# Fitting a helical minibinder to NucC

The starting design was a 63-residue minibinder of three helices, and it had no well-defined predicted position on its target, the endodeoxyribonuclease NucC from Escherichia coli.

Target sequence: MSDWSLSQLFASLHEDIQLRLGTARKAFQHPGAKGDASEGVWIEMLDTYLPKRYQAANAFVVDSLGNFSDQIDVVVFDRQYSPFIFKFNEQIIVPAESVYAVFEAKQSASADLVAYAQRKVASVRRLHRTSLPIPHAGGTYPAKPLIPILGGLLTFESDWSPALGMSFDKALNGDLSDGRLDMGCVASHGHFYFNNIDSKFNFEHGNKPATAFLFRLIAQLQFSGTVPMIDIDAYGKWLAN

Starting binder sequence: NSLDEEELWYANFVAAYLLDKGNDRLGYDELRDKLREVYPDLTEEQAEEAIRGGREIYEEFFR

Predicted complex (target, then binder):
């Protein structure tokens, strides 16, 4: 029986995502509403549609040297292989080795918000990450390479006209190293991603921006592989004395 | 060995991503071989399904 296609199933998924985002936009635009509602919608969407080995949350990131990132609106981290997540004063704190992606979530994109997001992403990428050799019956496998941490920006709107044009591109090019925003969504207009081959940002103006962004994120996460074996003892020295 | 149901579902997105990276110039055999770098247990039947679904996703969302 082949009366369903993947296109029809994905269209249904798209409608559900757009309904959820649309509800959040209306709530965010309510007089007196606080702007932090936007990150909650993105976290819910990611937790719903990413593979279960991932989790999305507002969190800080920590390394084994005792350094912390800024507070990150949306951290995508490993649930399957990560040995621990800290909770302190209702804040989630994740080890840097467990992080797959970090995003800032804002209502509207602007030059200031892109620069802000770049600084937040950089605060995570600069953290130290450990990777131990992997034991097996015949000896050890070499330590896994560190996965690249994806950085990005999640918004509903854009302050620019055109919404996804040269001004946005100029802002994204403001940091092509530790603060690079590898991908992002502007849910009313489209999404963007960085192409490592030509070192350029691409803007896609499709009619299903959040869905296209989600699919690209899923594919990139699957392509990146899994987190390394964390050096738990490097973290354990914090408990000494 | 073969992929489980969840892995098969997400293999469609990986195939679409590979098509996007290659500007849809990749043929079936090259796509299958690249998918097997991510999913070593991918069978021929699973590769056919994943690539067909990946082309649908690519045409609908990435192109």
């Amino acid at each position: 029986m082949s009366d369903w296609s993947l296109s029809q199933l994905f269209a249904s998924l798209h409608e559900d995502i757009q309904l959820r985002l649309g509800t959040a936009r209306k709530a965010f635009q309510h007089p007196g509403a606080k702007g932090d509602a936007s990150e909650g919608v993105w976290i819910e969407m990611l937790d719903t549609y990413l593979p279960k080995r991932y989790q999305a949350a507002n969190a800080f990131v920590v390394d084994s040297l005792g350094n912390f990132s800024d507070q990150i609106d949306v951290v995508v981290f490993d649930r399957q292989y990560s040995p621990f997540i800290f909770k302190f004063n209702e804040q989630i704190i994740v080890p840097a080795e467990s992080v797959y992606a970090v995003f800032e979530a804002k209502q509207s994109a602007s030059a200031d918000l892109v620069a802000y997001a770049q600084r937040k992403v950089a605060s995570v990428r600069r953290l130290h990450r450990t990777s131990l050799p992997i034991p097996h019956a015949g000896g050890t496998y070499p330590a896994k390479p560190l996965i690249p941490i994806l950085g990005g920006l999640l918004t509903f709107e854009s302050d620019w006209s055109p919404a996804l044009g040269m001004s946005f591109d100029k802002a994204l090019n403001g940091d092509l190293s530790d603060g690079r925003l590898d991908m992002g969504c502007v849910a009313s207009h489209g999404h963007f991603y960085f192409n490592n081959i030509d070192s350029k940002f691409n803007f896609e103006h499709g009619n299903k921006p959040a869905t296209a962004f989600l699919f690209r994120l899923i594919a990139q996460l699957q392509f990146s592989g899994t987190v390394p074996m964390i050096d738990i003892d490097a973290y354990g020295k914090w408990l000494a004395n | 060995n073969s992929l489980d149901e969840e892995e098969l579902w997400y293999a469609n997105f990986v195939a679409a991503y590979l098509l996007d990276k290659g500007n849809d110039r990749l043929g079936y055999d090259e796509l299958r071989d690249k998918l097997r770098e991510v999913y070593p247990d991918l069978t021929e039947e699973q590769a056919e399904e994943a690539i067909r679904g990946g082309r649908e996703i690519y045409e609908e969302f990435f192109r």

All structures here, and all gains, losses and ties, were computed rather than measured. Each variant was compared with its parent, the best design up to that point. Replacements were always in the binder, and target residues are marked as NucC's.

## Helices 1 and 3

The first variant had isoleucine in place of both Phe13 and Leu18, glutamate in place of Tyr17 and leucine in place of Phe62, and the predicted verdict on binding was no change. Neither it nor the parent settled convincingly on NucC, so there were no contacts to compare, and the starting design was kept.

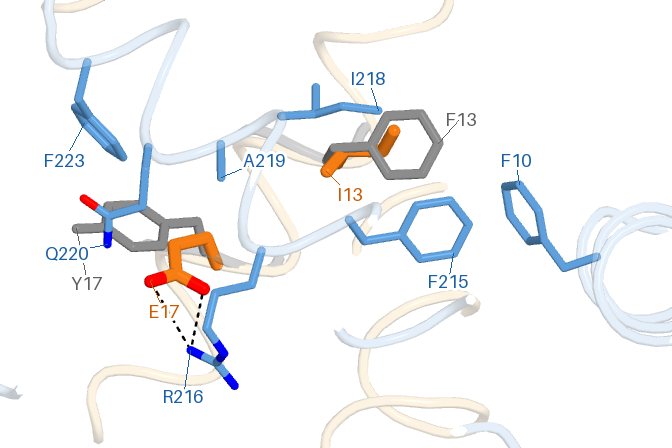
Isoleucine in place of Phe13 and glutamate in place of Tyr17 near NucC's Phe10, Phe215 and Arg216, with old side chains gray, new ones orange and target residues blue. Dashes in these pictures mark polar contacts in a single prediction; some don't hold up in repeat predictions, and the text doesn't count them.

With glutamine in place of Trp9, arginine in place of Phe13, leucine in place of Val14 and tyrosine in place of Glu56, predicted binding stayed just as poor. Helix 1 had traded aromatic rings for polar side chains without finding a dependable site, and the variant was dropped.

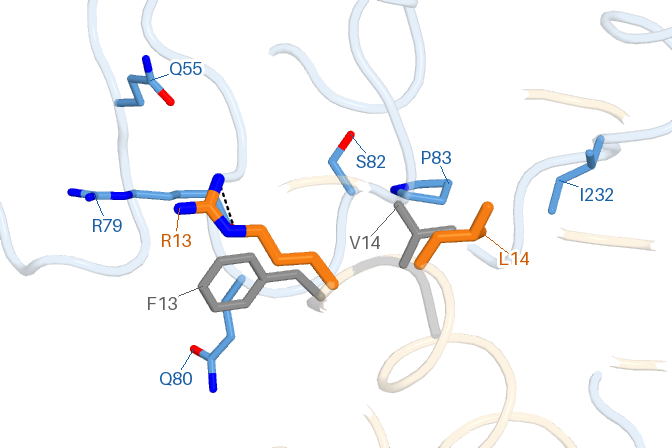
Arginine in place of Phe13 and leucine in place of Val14, with the old binder overlaid on the new pose, near NucC's Arg79, Gln80 and Pro83.

Engineered into the parent, arginine in place of Glu5, glutamate in place of Tyr17 and tyrosine in place of Phe61 left modeled binding as weak as before. The placement was still uncertain, and the starting design remained the parent.

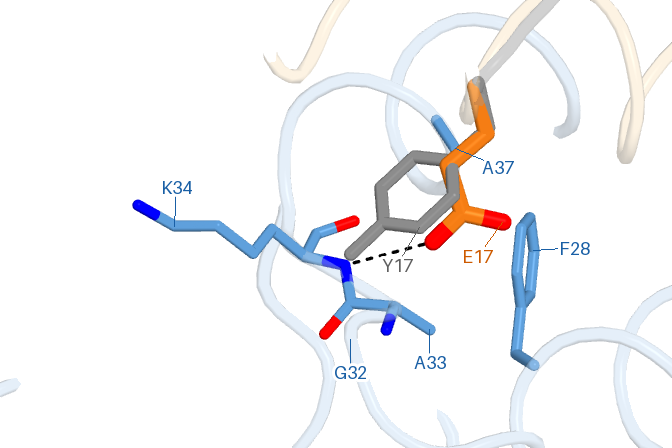
Glutamate in place of Tyr17, with the old binder overlaid on the new pose, near NucC's Phe28 and Lys34.

Modeled next were arginine in place of Glu5, phenylalanine in place of Trp9, isoleucine in place of Phe13 and tyrosine in place of Phe61, and they appeared to enhance binding greatly. The binder now had a defined seat. Its Phe9 lay against NucC's Leu9 and Phe10, and its Ile13 against NucC's Phe10, Phe215 and Ile218. Binder Tyr61 hydrogen-bonded to the backbone of NucC's Phe10 and rested among the target's His14, Lys208, Thr211 and Phe215, while binder Arg5 made no lasting contact.

The smaller hydrophobic side chains at 9 and 13 may have fitted this nonpolar patch better. Only Phe9 had not been tried before, but the others had been in different company, so no single replacement could take the credit. All four were carried forward.

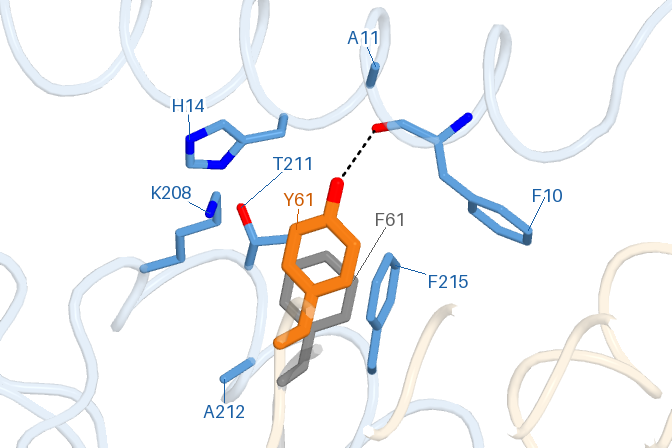
Tyrosine in place of Phe61, with NucC's Phe10, His14, Lys208, Thr211 and Phe215.

## Around NucC's Phe10, Phe215 and Phe223

The expected effect on affinity of phenylalanine in place of both Asn12 and Val38, with valine in place of Phe62, was severely detrimental. In the parent, Asn12 had touched NucC's Leu6, Val38 had met NucC's Gln222 and Phe223, and Phe62 had covered NucC's Ala212 and Phe215. The variant could not be placed reliably and was discarded. Crowding by the new rings or loss of the old one could have been responsible.

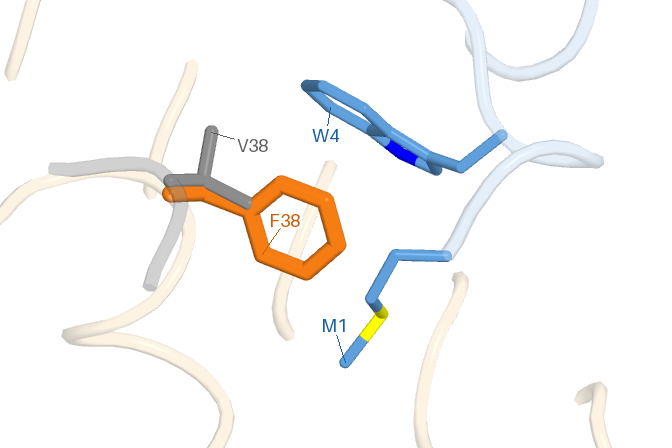
Phenylalanine in place of Val38, with the old binder overlaid on the new pose, near NucC's Met1 and Trp4.

For isoleucine in place of Arg5, leucine in place of Tyr10 and valine in place of Tyr61, the computed verdict was that binding worsened. Binder Tyr10 had hydrogen-bonded to the backbone of NucC's Tyr49 and Leu50, as Tyr61 had to that of NucC's Phe10. Leucine and valine still made nonpolar contacts but had no hydroxyl to offer, which probably mattered. Position 5 stayed free. Elsewhere, binder Glu60 exchanged its salt bridge with NucC's Lys208 for a hydrogen bond to NucC's Ser7. The parent was retained.

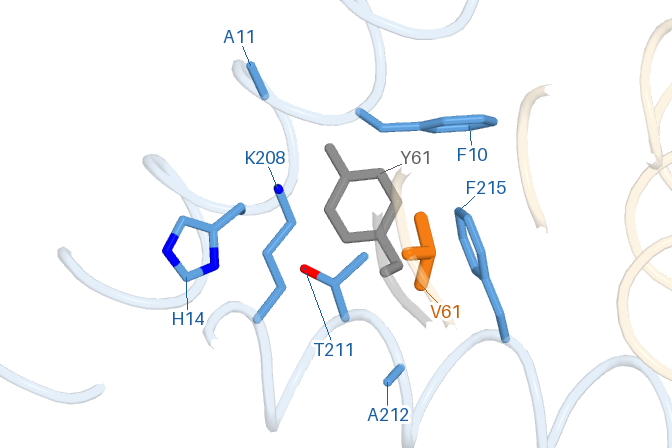
Valine in place of Tyr61, with NucC's Phe10, Thr211, Ala212 and Phe215.

## NucC's Arg216 and the face of helix 1

With tyrosine in place of Asp20, predicted binding fell sharply. The aspartate had formed a salt bridge with NucC's Arg216, and this replacement alone left the binder without a credible position. A bulky neutral ring was presumably a poor substitute for a small carboxylate facing a positive charge. It was not kept.

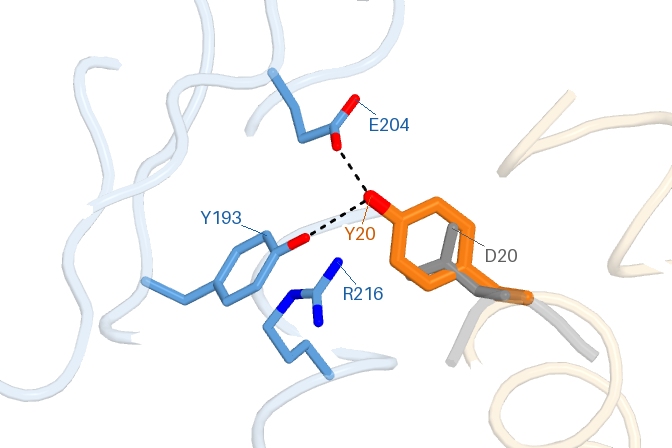
Tyrosine in place of Asp20, with NucC's Tyr193, Glu204 and Arg216.

Built into the parent, tyrosine in place of Phe9, methionine in place of Ile13 and tryptophan in place of both Val14 and Ile57 greatly loosened modeled binding. All four had been hydrophobic contacts: binder positions 9, 13 and 57 had gathered around NucC's Phe10, and Val14 had sat against NucC's Ala219, Gln222 and Phe223. No clear docking survived, perhaps because this face had little room for longer or larger side chains. The parent stood.

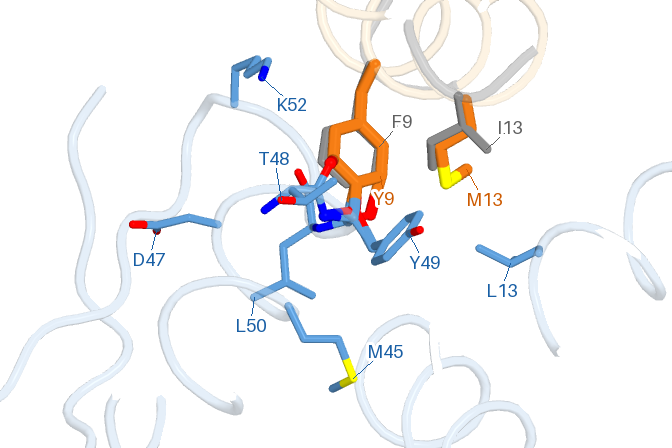
Tyrosine in place of Phe9 and methionine in place of Ile13, with the old binder overlaid on the new pose, near NucC's Leu13, Tyr49 and Leu50.

The next model had threonine in place of Lys21, which appeared to enhance predicted binding slightly. The lysine had only grazed NucC's Asn195, and the threonine only brushed NucC's Arg216, so the contacts explained little. Removing a positive charge near that arginine may have helped. This variant became the parent.

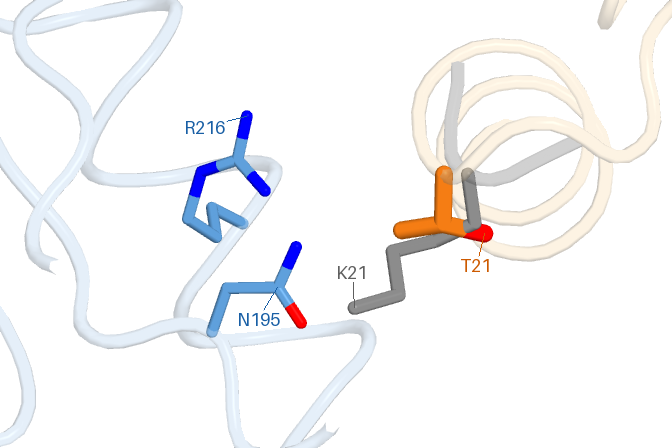
Threonine in place of Lys21, with NucC's Asn195 and Arg216.

On this new parent, the expected effect on affinity of tyrosine in place of Asp20 was again severely detrimental. The aspartate had lain near the like charge of NucC's Glu204 while pairing with NucC's Arg216. Any relief from repulsion seemed to be outweighed by the lost salt bridge or the added bulk, since the binder lost its defined seat. Asp20 stayed.

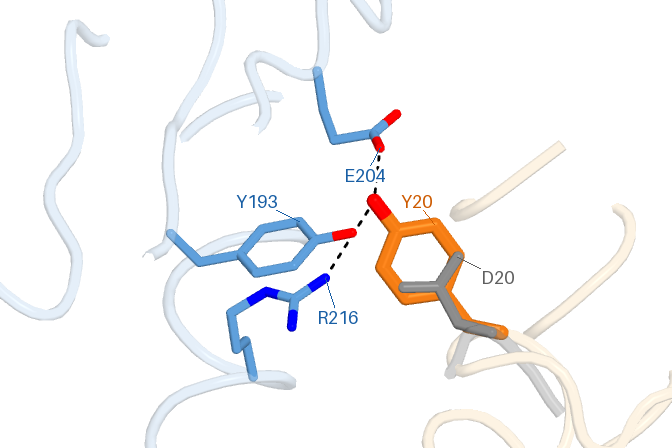
Tyrosine in place of Asp20, beside NucC's Glu204, Arg216 and Tyr193.

For glycine in place of Ser2, isoleucine in place of Leu19 and tyrosine in place of Asp20, the predicted verdict was much worse binding. Neither Ser2 nor Leu19 had engaged NucC consistently, so the uncertain placement most likely traced to Tyr20, which had done the same by itself. None of these was carried forward.

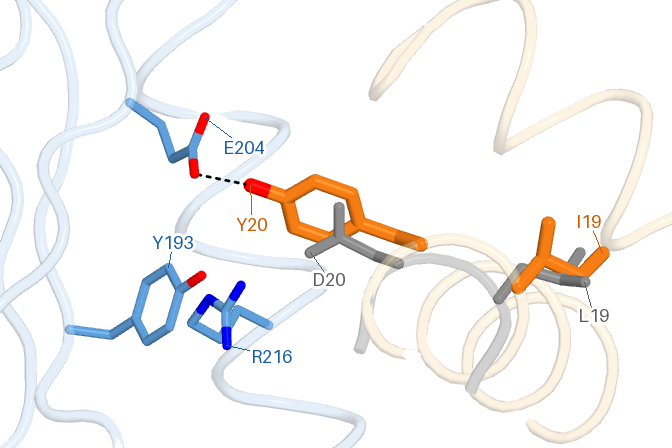
Tyrosine in place of Asp20 and isoleucine in place of Leu19, with NucC's Tyr193, Glu204 and Arg216.

## The side chains facing NucC's Phe10 and Phe215

With glutamine in place of Ile13, computed binding dropped steeply. The isoleucine had nestled among NucC's Phe10, Phe215 and Ile218, where an amide would probably shed water without finding hydrogen-bond partners. The variant had no trustworthy pose, which argued for a hydrophobic residue here, and Ile13 was kept.

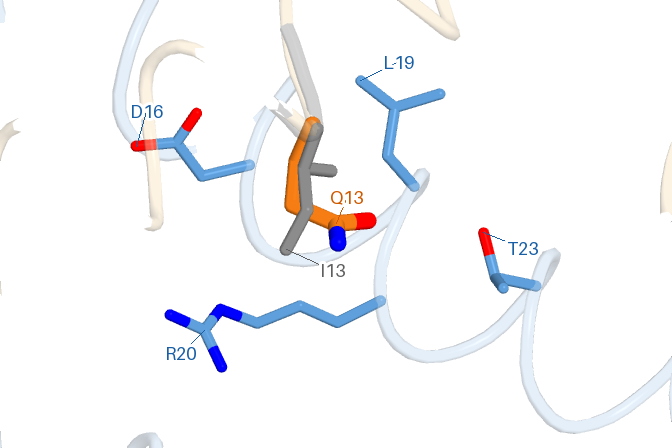
Glutamine in place of Ile13, with the old binder overlaid on the new pose, near NucC's Asp16, Leu19, Arg20 and Thr23.

Introduced together, alanine in place of both Asn12 and Leu42, arginine in place of Lys34 and phenylalanine in place of Tyr61 loosened predicted binding. Phe61 kept the tyrosine's ring contacts but lost its hydrogen bonds to the backbone of NucC's Phe10 and Ala11. Binder Ala12 came against NucC's Phe10, while positions 34 and 42 still made little or no contact.

The missing hydroxyl was a plausible cause, consistent with the earlier valine at 61, but neither variant isolated it. Other contacts shifted too, with binder Val14 leaving NucC's Ala219. The parent was unchanged.

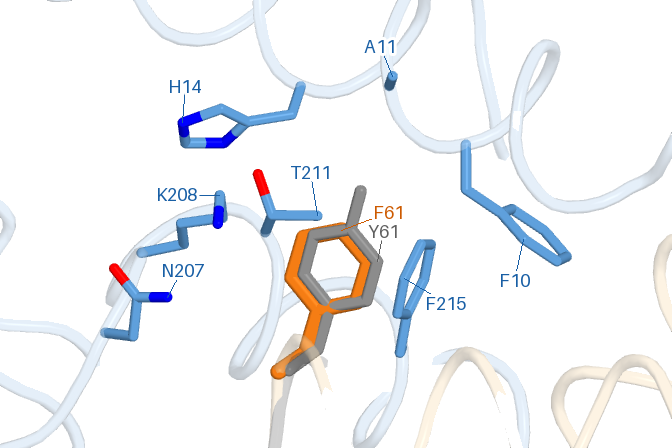
Phenylalanine in place of Tyr61, with NucC's Phe10, Ala11, His14 and Lys208.

Tyrosine in place of Phe62 was modeled alone, and it appeared to impair binding badly. The phenylalanine had leaned on NucC's Phe215, and one added hydroxyl was enough to make the whole placement doubtful. That group may have lacked either room or a polar partner. The replacement was dropped.

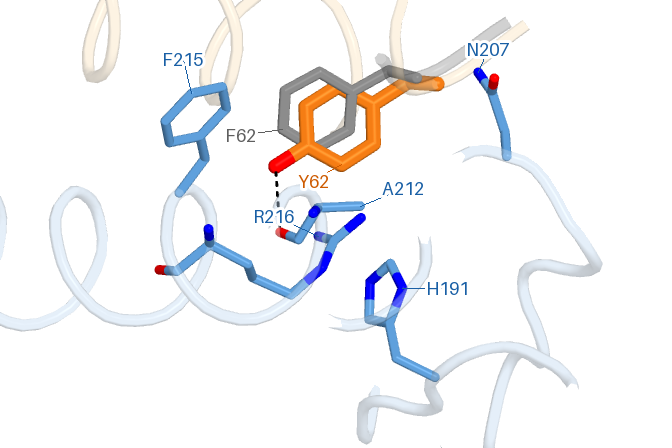
Tyrosine in place of Phe62, with NucC's His191, Ala212 and Phe215.

The computed effect on affinity of valine in place of both Phe9 and Glu49, isoleucine in place of Gly53 and aspartate in place of Ile57 was strongly detrimental. Binder Phe9 had covered NucC's Leu9 and Phe10, and Ile57 had met NucC's Phe10 and Phe215, whereas positions 49 and 53 had hardly taken part. Shrinking one hydrophobic contact and putting a charge into another could explain why no definite pose remained. The parent was kept.

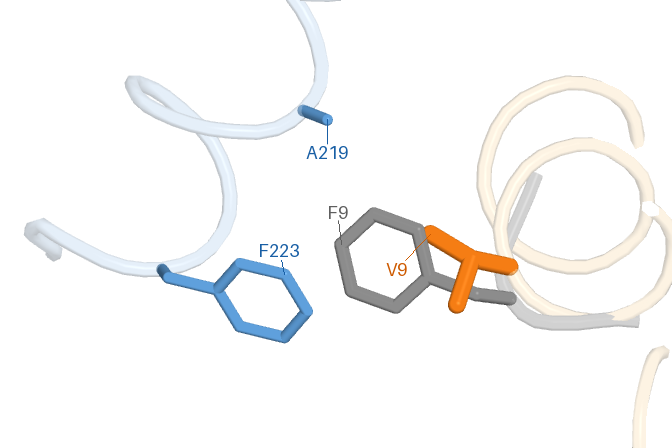
Valine in place of Phe9, with the old binder overlaid on the new pose, near NucC's Ala219 and Phe223.

## The ends of helix 1

For serine in place of Asn1, glutamate in place of Tyr17 and asparagine in place of Asp24, the predicted verdict was improved binding. Tyr17 had lain across NucC's Arg216, Ala219, Gln220 and Phe223. The glutamate gave up the contact with NucC's Phe223 but formed a salt bridge with the target's Arg216 and a hydrogen bond to its Gln220. Binder Thr21 also gained a hydrogen bond to that arginine, and binder Glu60 a backbone hydrogen bond with NucC's Lys208.

Positions 1 and 24 made no persistent contact before or after, so Glu17 was the likeliest contributor, though it was not tested alone. It had brought no gain in two early variants, perhaps because the charge pair needed a hydrophobic face that was already seated. All three replacements were kept.

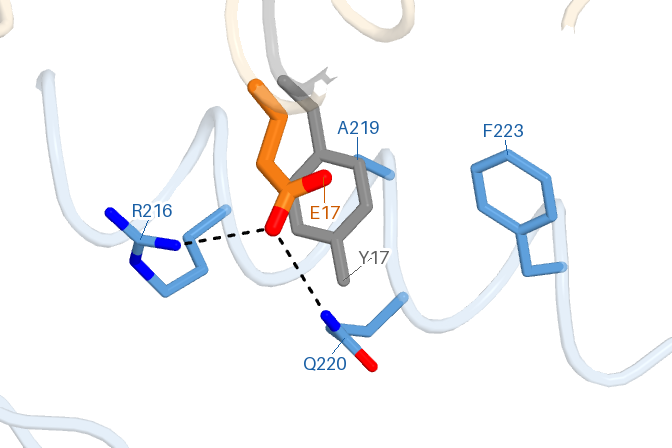
Glutamate in place of Tyr17, with NucC's Arg216, Ala219, Gln220 and Phe223.

## The interface as a whole

That variant was the best of the run, carrying Ser1, Arg5, Phe9, Ile13, Glu17, Thr21, Asn24 and Tyr61. It was predicted to bind far better than the starting design, although confidence in its interface was only moderate.

Final binder sequence: SSLDREELFYANIVAAELLDTGNNRLGYDELRDKLREVYPDLTEEQAEEAIRGGREIYEEYFR

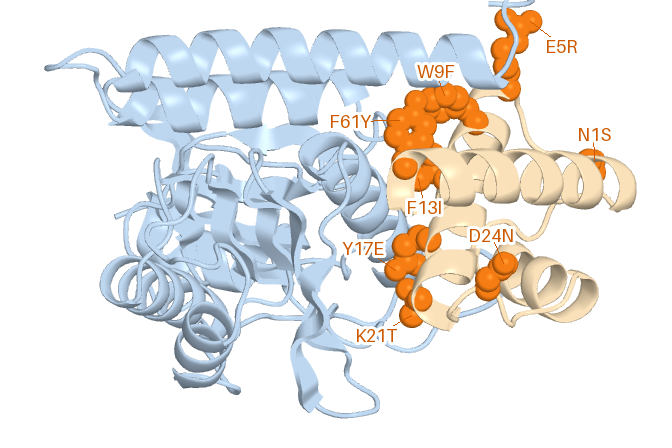
The whole final complex, with NucC pale blue, the binder pale orange and the side chains that differ from the start as orange spheres.

The predictions favored a closely fitted hydrophobic face. Binder Phe9, Ile13, Ile57 and Phe62 covered the patch around NucC's Phe10 and Phe215, while binder Val14, Leu18 and Val38 met NucC's Phe223. Beside these, they favored tyrosines at 10 and 61, whose hydroxyls could reach the target's backbone, though that evidence came from combined replacements. They also favored acidic side chains opposite the target's positive charges: Glu17 and Asp20, supported by a small polar Thr21, at NucC's Arg216, with the unvaried Glu60 at NucC's Lys208.

The clearest things to avoid, each tested alone, were glutamine at 13, tyrosine at 20 and tyrosine at 62. Less certainly, the predictions also disfavored large aromatic rings at 14 and 38, a small side chain at 9 or 62, and either charge or extra bulk at 57.